# Mutating a nanobody against an OmpR family regulator

The target is a DNA-binding response regulator of the OmpR family, from the Rhizobium/Agrobacterium group.

Target sequence: MADRLILLLEDQPLISLDIEEALTDKGMSNFVTLRSQKEAMAWLERSSPDFVLLDLYLNDGDSQPVLARLQKNSIPFMIYTGSEKPPEWNAALFEGSEWMSKPSDPDALADRIRTRLAVI

Starting nanobody, numbered sequentially along the chain: EVQLLESGGGEVQPGGSLRLSCAASGFSSPPRLMSWYRQAPGKQREWVSTISRKGRTLYAESVKGRFTISRDNAKNTLYLQMSSLRAEDTAVYYCAAKQTSSSYSSGGPYGGRIYWGQGTLVTVKP

Modelled complex:
């Protein structure tokens, strides 16, 4: 869906461009890439994405505040991380979440996002 | 075996130009992303520019407007055209490529790894 807005929260340029290219190939060209938790929280005050792909750890800290915001506002998301689920974080942050481990094929990631957008 | 071989480095006066090349071999298909990095003496390696297989480009602010990244997918070669060179551009320049393996799900030996070249030295004289 070309008009669905996707937020990509990823601080590594090679990873984000790889994902952006795969999304574009599959007709999902409406995305915003942010690289920090601070940027993401500020952006979410002004915008509501249709879907979020995020890493658990970014250059300015972890994504707990972002996850809490997404859960509160019922915004669908998928976690794309090289980390294990942290057992000390509130389990409610992960309710209904889908995970893909780094590294994954960017085409497979994009296909999964497309499937998620189709059922929203 | 994946290999990345840089060339084109050398000495140049301030304001001058150089073109770097990186020949990639051992990939089963053109890498989705190819990048240039650089490392000045005593500093950490820093990202310079990335280009996708489809030609999308991204540049570090410090080189935007002066450097142009390009690639030739048929030759599996990455280029960096450097113009308006400054003393602070002096560094060893490294080619990098990310391979996305089609055997990812079937247990192939590589999955999303970044491969590095040996580097080519660029010296901009004071």
């Amino acid at each position: 869906m070309a008009d669905r807005l996707i937020l990509l929260l990823e601080d590594q340029p090679l990873i984000s461009l790889d994902i952006e290219e795969a999304l574009t190939d599959k007709g999902m060209s409406n995305f915003v890439t942010l690289r920090s938790q601070k940027e993401a929280m500020a952006w979410l005050e002004r915008s509501s994405p249709d879907f979020v792909l995020l890493d658990l750890y970014l250059n300015d800290g972890d994504s707990q505040p972002v996850l809490a915001r997404l859960q509160k506002n019922s915004i669908p998301f998928m976690i794309y991380t090289g980390s294990e689920k942290p057992p000390e974080w509130n389990a409610a942050l992960f309710e209904g979440s889908e995970w893909m481990s780094k590294p994954s094929d960017p085409d497979a990631l994009a296909d999964r996002i497309r499937t998620r957008l189709a059922v929203i | 075996e994946v290999q990345l071989l840089e060339s084109g480095g050398g000495e140049v006066q301030p304001g001058g130009s150089l073109r770097l090349s990186c020949a990639a071999s051992g990939f089963s298909s053109p890498p989705r992303l190819m990048s240039w990095y650089r490392q000045a003496p005593g500093k950490q390696r820093e990202w310079v520019s990335t280009i996708s297989r489809k030609g999308r480009t991204l540049y570090a602010e410090s080189v935007k407007g002066r450097f142009t990244i390009s690639r030739d997918n048929a030759k599996n070669t990455l280029y960096l055209q450097m113009s308006s060179l400054r003393a602070e551009d002096t560094a060893v320049y490294y080619c990098a490529a990310k391979q996305t393996s089609s055997s990812y799900s079937s247990g192939g030996p590589y999955g999303g790894r970044i491969y590095w070249g040996q580097g080519t030295l660029v010296t901009v004289k004071p």

All structures and effects on binding are computed predictions, not measurements.

## The target's helical face and neighboring loop

What does R56L/Y104S do to the starting design? In CDR2, Arg56 lies against target Leu17 and Glu21 and forms salt bridges with Glu20 and Glu21. In CDR3, Tyr104 rests on target Ser104 and hydrogen-bonds to its backbone.

Prediction: The mutant is expected to reduce affinity, so the starting design remains the incumbent. No reliable pose emerges. Leucine cannot pair with the glutamates, a plausible cost, although either mutation could be responsible.

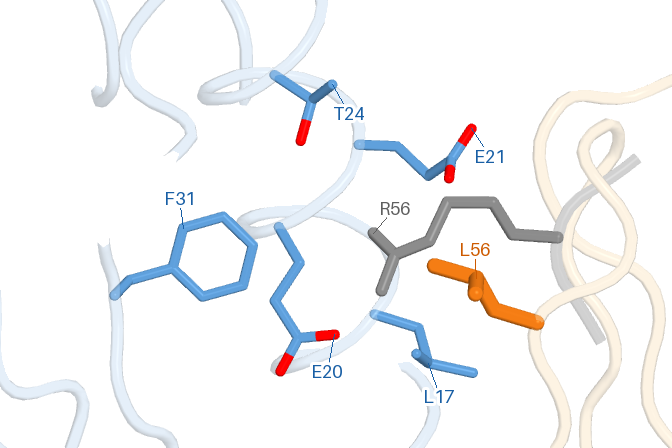
R56L is shown with the old side chain gray, the new one orange, and target Leu17, Glu20, Glu21, Thr24 and Phe31 blue. Throughout, dashed lines are the polar contacts of just the one model drawn; some don't hold up in repeat predictions, and the text doesn't count them.

How does L33F/Y104S compare? It replaces the same tyrosine along with CDR1's Leu33, which sits against target Leu14, Leu17 and Asp18.

Prediction: This is a poorer predicted binder, and its placement is uncertain. A rigid phenyl ring may fit badly against the helix, but its effect cannot be separated from the loss of tyrosine.

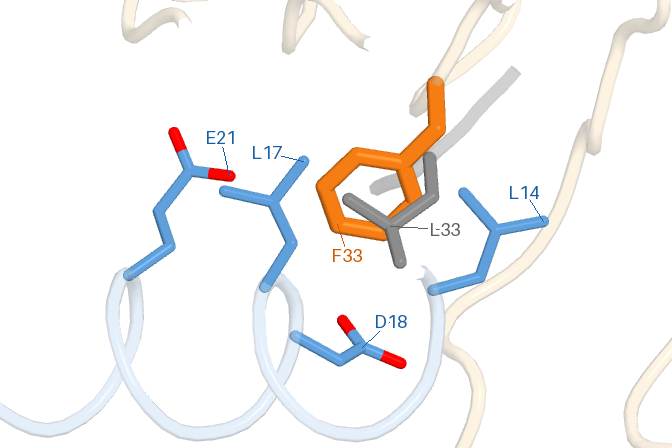
L33F appears beside target Leu14, Leu17, Asp18 and Glu21.

What if both mutations fall in CDR1, as in R32Y/L33M? Besides Leu33, the binder gives up Arg32, which leans on target Asp18 and pairs with the charges of Asp18 and Asp107.

Prediction: The modelled interaction gets weaker, with no dependable geometry to inspect. Methionine keeps position 33 hydrophobic, so removing a positive charge near the target's aspartates seems the likelier cause.

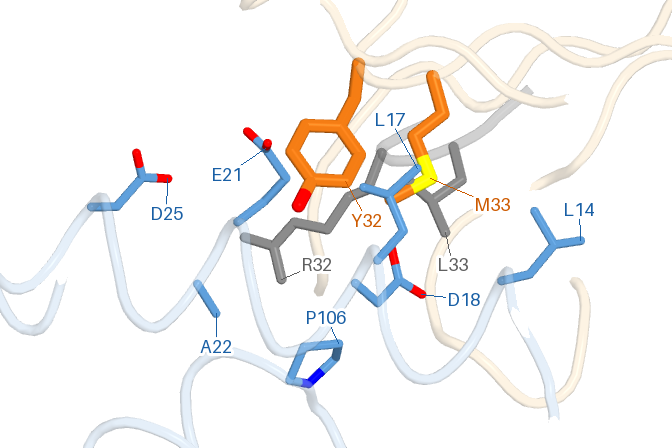
R32Y and L33M are drawn with target residues including Leu14, Leu17, Asp18, Glu21 and Asp25.

How does R32I/Y104G/G111P fare? It replaces the binder's salt-bridging Arg32, its loop-contacting Tyr104, and Gly111, which grazes target Pro103.

Prediction: The combination is predicted to impair binding, and the starting design stays. Without a trustworthy pose, the cause is open: isoleucine removes a charge, while glycine and proline alter the shapes CDR3 can adopt.

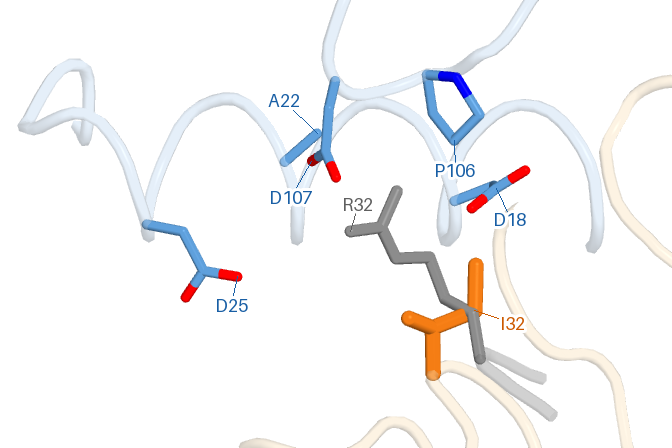
R32I is shown near target Asp18, Ala22, Asp25, Pro106 and Asp107.

What follows from Y104S/P109G, confined to CDR3? Binder Tyr104 touches target Ser104, whereas binder Pro109 has no lasting contact.

Prediction: This mutant is expected to enhance affinity and becomes the incumbent. The pose shifts, leaving the new serine without a steady partner and Gly109 just brushing target Asp105. Binder Arg32 trades its salt bridge to target Asp18 for one to Asp25 and settles against Glu21 and Ala22. Binder Leu33 and Thr50 lose touch with target Leu14 and Leu17, respectively. A more flexible CDR3 may permit this seating. The earlier losses with Y104S may therefore reflect its companion mutations.

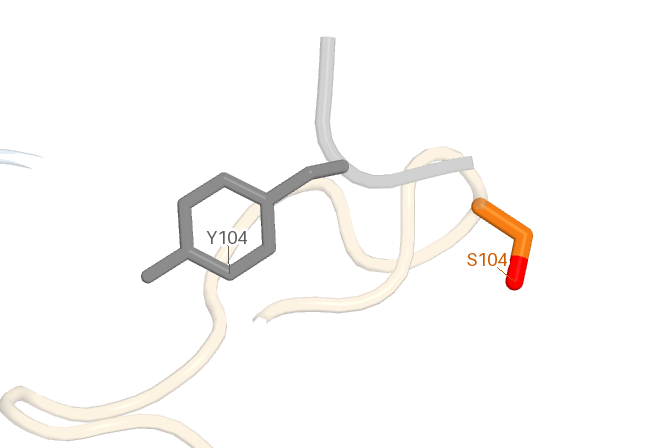
Y104S is shown with the old binder laid onto the new pose and no target residue close enough to draw.

## Along the acidic helix

With Y104S/P109G in place, what does K98I/T100S do? Binder Lys98 forms a salt bridge with target Asp18, and binder Thr100 lightly touches target Asp25 and Asp107.

Prediction: The mutant is a poorer predicted binder and cannot be placed with confidence. Threonine to serine is a mild change, so suspicion falls mainly on losing the lysine's charge.

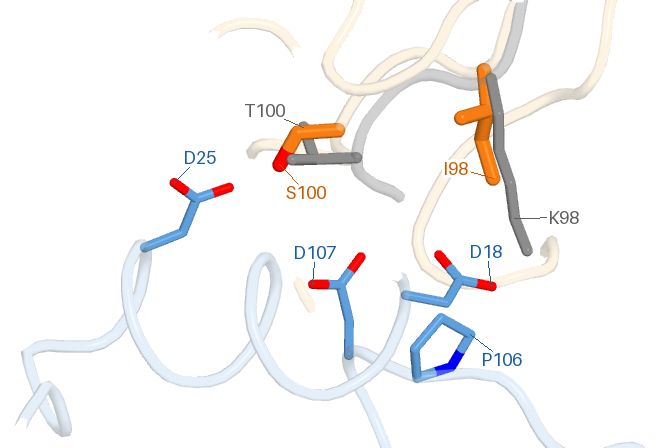
K98I/T100S is laid onto the earlier design's pose, beside target Asp18, Asp25, Pro106 and Asp107.

How does CDR2 respond to K54Y/R56L? Its Lys54 pairs with target Glu21, while its Arg56 bridges to target Glu20 and Glu21 and rests on Leu17.

Prediction: The modelled interaction weakens. Binder Tyr54 lies against target Glu21 and Thr24 and hydrogen-bonds to Asp25. The new leucine still meets target Leu17, and binder Ser52 gains a hydrogen bond to target Glu21. These neutral contacts apparently cannot replace the salt bridges.

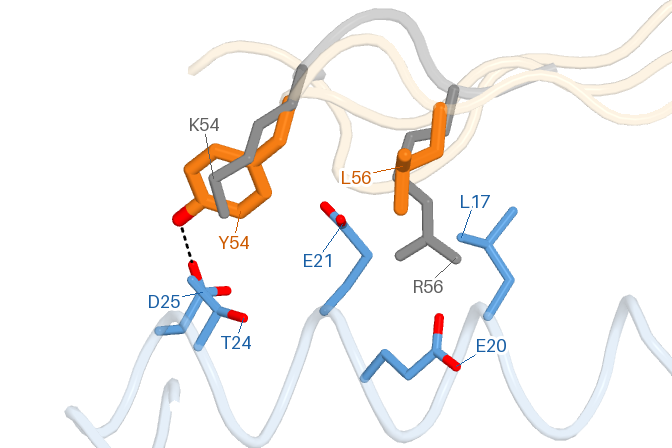
K54Y/R56L is drawn with target Leu17, Glu20, Glu21, Thr24 and Asp25.

What about R32N/L58M? Binder Arg32 now contacts target Glu21 and Ala22 and pairs with Asp25 and Asp107. Binder Leu58 covers the hydrophobic patch of target Pro13, Leu14 and Leu17.

Prediction: The pair is expected to reduce affinity sharply, and no credible pose results. Asparagine lacks arginine's reach and charge, and flexible methionine may suit the patch less well than leucine.

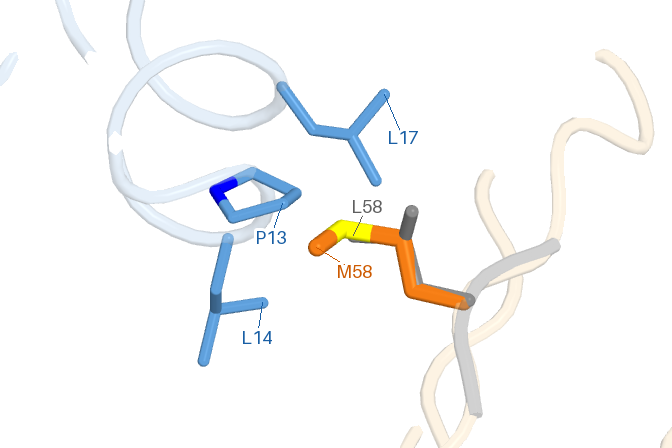
L58M is laid onto the earlier design's pose, next to target Pro13, Leu14 and Leu17.

What is the effect of L33R/K54R/G111N? In the incumbent, Leu33 touches target Leu17 and Asp18, Lys54 pairs with target Glu21, and Gly111 skims target Asp105.

Prediction: This mutant is predicted to improve binding, and all its mutations carry forward. Binder Arg33 meets target Leu14 and forms a salt bridge with Asp18. Binder Arg54 lies along target Glu21 and Thr24, makes a backbone hydrogen bond with Glu21 and pairs with Asp25. The new asparagine finds no steady partner.

Elsewhere, binder Ser52 gains contact with target Leu17 and a hydrogen bond to Glu21, while binder Arg32 leaves target Glu21, Ala22 and Asp25 for Pro106. Arginine probably suits this helix because its long stem can pack while its tip reaches a carboxylate, though no mutation is tested alone.

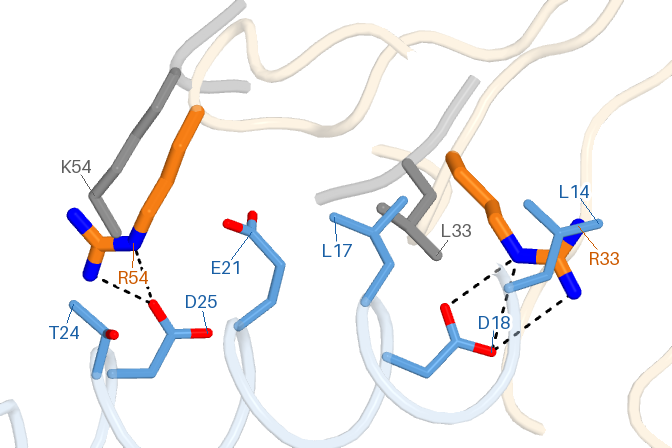
K54R and L33R appear with target Leu14, Leu17, Asp18, Glu21, Thr24 and Asp25.

## The target's loop and hydrophobic patch

What does T100N/G109L/Y110W do to the new incumbent? Its Thr100 and Gly109 make no persistent contacts, but its Tyr110 spans target Pro103, Ser104, Asp105 and Pro106.

Prediction: The result is a poorer predicted binder. Its Trp110 keeps the tyrosine's partners except target Pro103, while its Asn100 and Leu109 gain none. Binder Arg32 exchanges target Pro106 for Ala22 and Asp25, and binder Arg54 adds a salt bridge to target Glu21. The larger ring may fit less well, but the contacts do not clearly explain the loss.

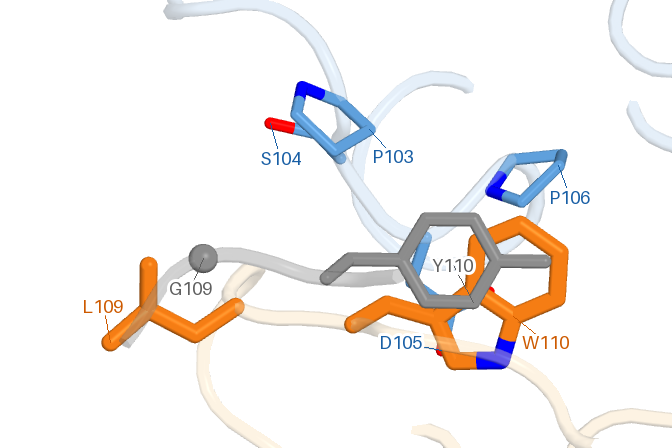
Y110W and G109L are shown by target Pro103, Ser104, Asp105 and Pro106.

Where does R33Y/L58D/Y110F lead? Binder Arg33 touches target Leu14 and pairs with Asp18, binder Leu58 rests on target Pro13 and Leu17, and binder Tyr110 lines the target's loop.

Prediction: The modelled interaction gets much weaker, and the pose is unresolved. Likely costs are the lost salt bridge and a carboxylate placed at a hydrophobic patch on an acidic helix. The effect of removing the hydroxyl at position 110 remains unknown.

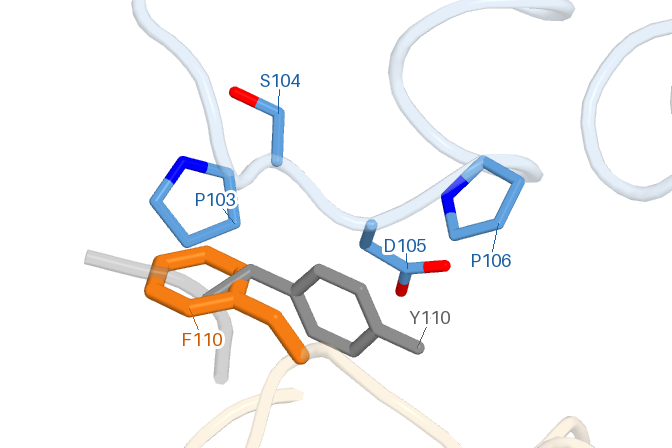
Y110F is drawn beside target Pro103, Ser104, Asp105 and Pro106.

## CDR2 and the edge of CDR3

What happens with S52H/R54W? Binder Ser52 sits against target Leu17 and hydrogen-bonds to Glu21, while binder Arg54 engages target Glu21, Thr24 and Asp25.

Prediction: These mutations are predicted to impair binding severely, leaving no reliable pose. The bulky rings may crowd the helix, and tryptophan cannot supply the salt bridge to target Asp25.

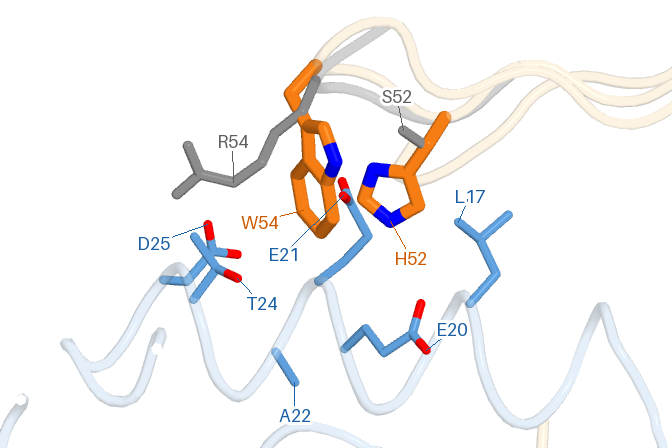
S52H/R54W is laid onto the earlier design's pose, with target Leu17, Glu20, Glu21, Ala22, Thr24 and Asp25.

How does R54Q/T100P compare with the incumbent? It replaces the same helix-binding arginine, together with binder Thr100, which has no stable partner.

Prediction: The mutant is expected to reduce affinity. Its Gln54 retains only target Thr24, and its Pro100 makes no lasting contact. Binder Arg32 moves from target Pro106 to Glu21, Ala22 and Asp25, apparently without making up the difference. Position 54 again seems to favor a positive charge, although proline could also strain CDR3.

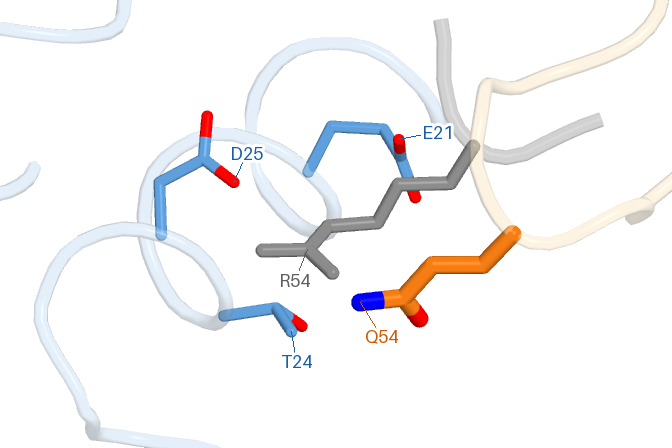
R54Q appears near target Glu21, Thr24 and Asp25.

What comes of T57I/T100S? Neither of these binder threonines touches the target steadily.

Prediction: This is a better predicted binder and takes over as the incumbent. Its Ile57 makes no steady contact, and its Ser100 only grazes target Asp107. Binder Arg32 leaves target Pro106 for Glu21, Ala22 and a salt bridge with Asp25, while binder Ser52 loses target Leu17 and its hydrogen bond to Glu21. The contacts do not explain the gain, since the same arginine shift accompanies R54Q/T100P.

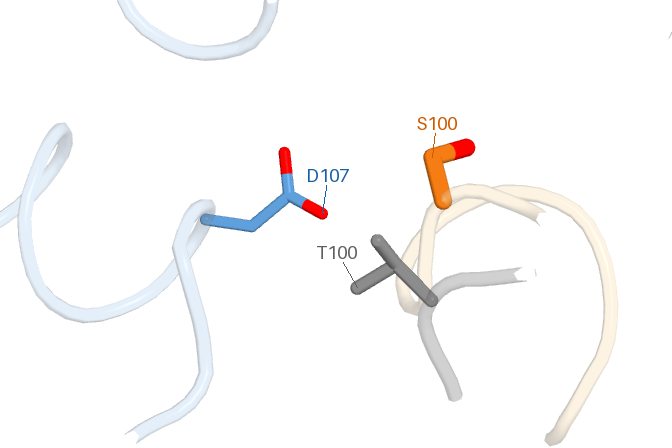
T100S is shown near target Asp107, with the old binder laid onto the new pose.

What does R56D/L58P do? Binder Arg56 lies on target Leu17 and Glu20 and pairs with Glu20 and Glu21, while binder Leu58 covers target Pro13 and Leu17.

Prediction: The modelled interaction becomes far weaker, so the incumbent stands. Binder Pro58 keeps the leucine's partners, but binder Asp56 puts a negative charge near target Glu20. Binder Arg54 loses its salt bridges to target Glu21 and Asp25 and meets Phe31, and binder Ser52 parts from target Glu21. Repulsion, perhaps with backbone strain from proline, probably disturbs CDR2.

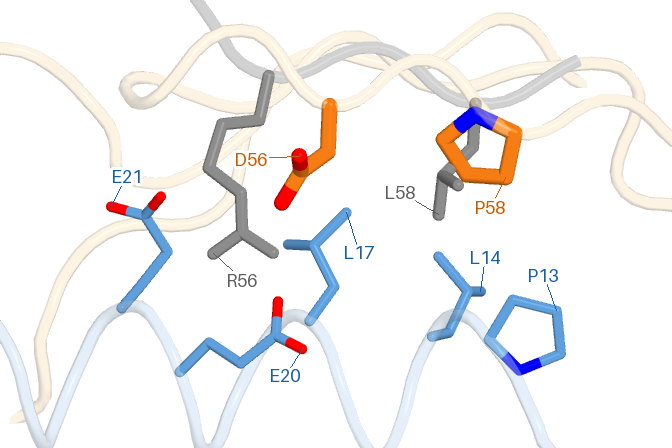
R56D/L58P is drawn with target Pro13, Leu14, Leu17, Glu20 and Glu21.

## The whole interface

The best design carries L33R/K54R/T57I/T100S/Y104S/P109G/G111N. It is a far better predicted binder than the start, with moderate confidence in its modelled interface.

Final sequence: EVQLLESGGGEVQPGGSLRLSCAASGFSSPPRRMSWYRQAPGKQREWVSTISRRGRILYAESVKGRFTISRDNAKNTLYLQMSSLRAEDTAVYYCAAKQSSSSSSSGGGYNGRIYWGQGTLVTVKP

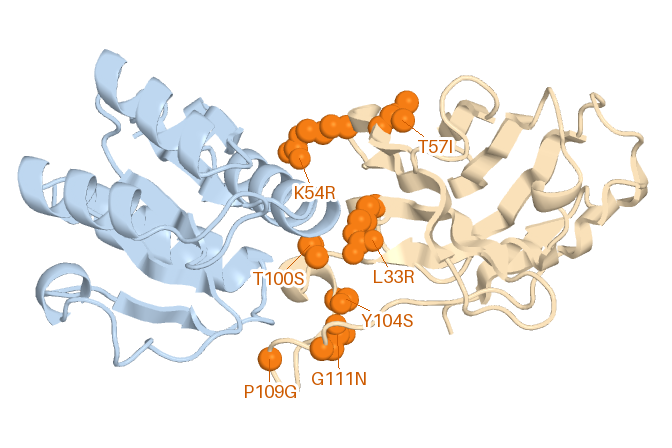
The final complex shows the target in pale blue, the binder in pale orange, and side chains that differ from the start as orange spheres.

Above all, the predictions favor long, positive side chains facing the target's acids. Binder Arg32 pairs with target Asp25 and Asp107, and binder Arg33 and Lys98 with target Asp18. In CDR2, Arg53, Arg54 and Arg56 together cover target Glu20, Glu21 and Asp25.

The target's Pro13, Leu14 and Leu17 patch appears to want uncharged packing, supplied by binder Trp47, Thr50 and Leu58, with the small Ser52 nearby. In CDR3, Tyr110 lies across target Ser104 to Pro106, and Ser101 hydrogen-bonds to target Asp105 and Asp107. Small residues at binder positions 104 and 109 are favored as a pair.

The predictions disfavor neutral replacements for the binder's positive residues at 32, 33, 54, 56 and 98, aspartate at 56 or 58, and bulky rings at 33, 52 or 54. Because every mutant combines mutations, the overall preference for positive charge is better supported than any single substitution.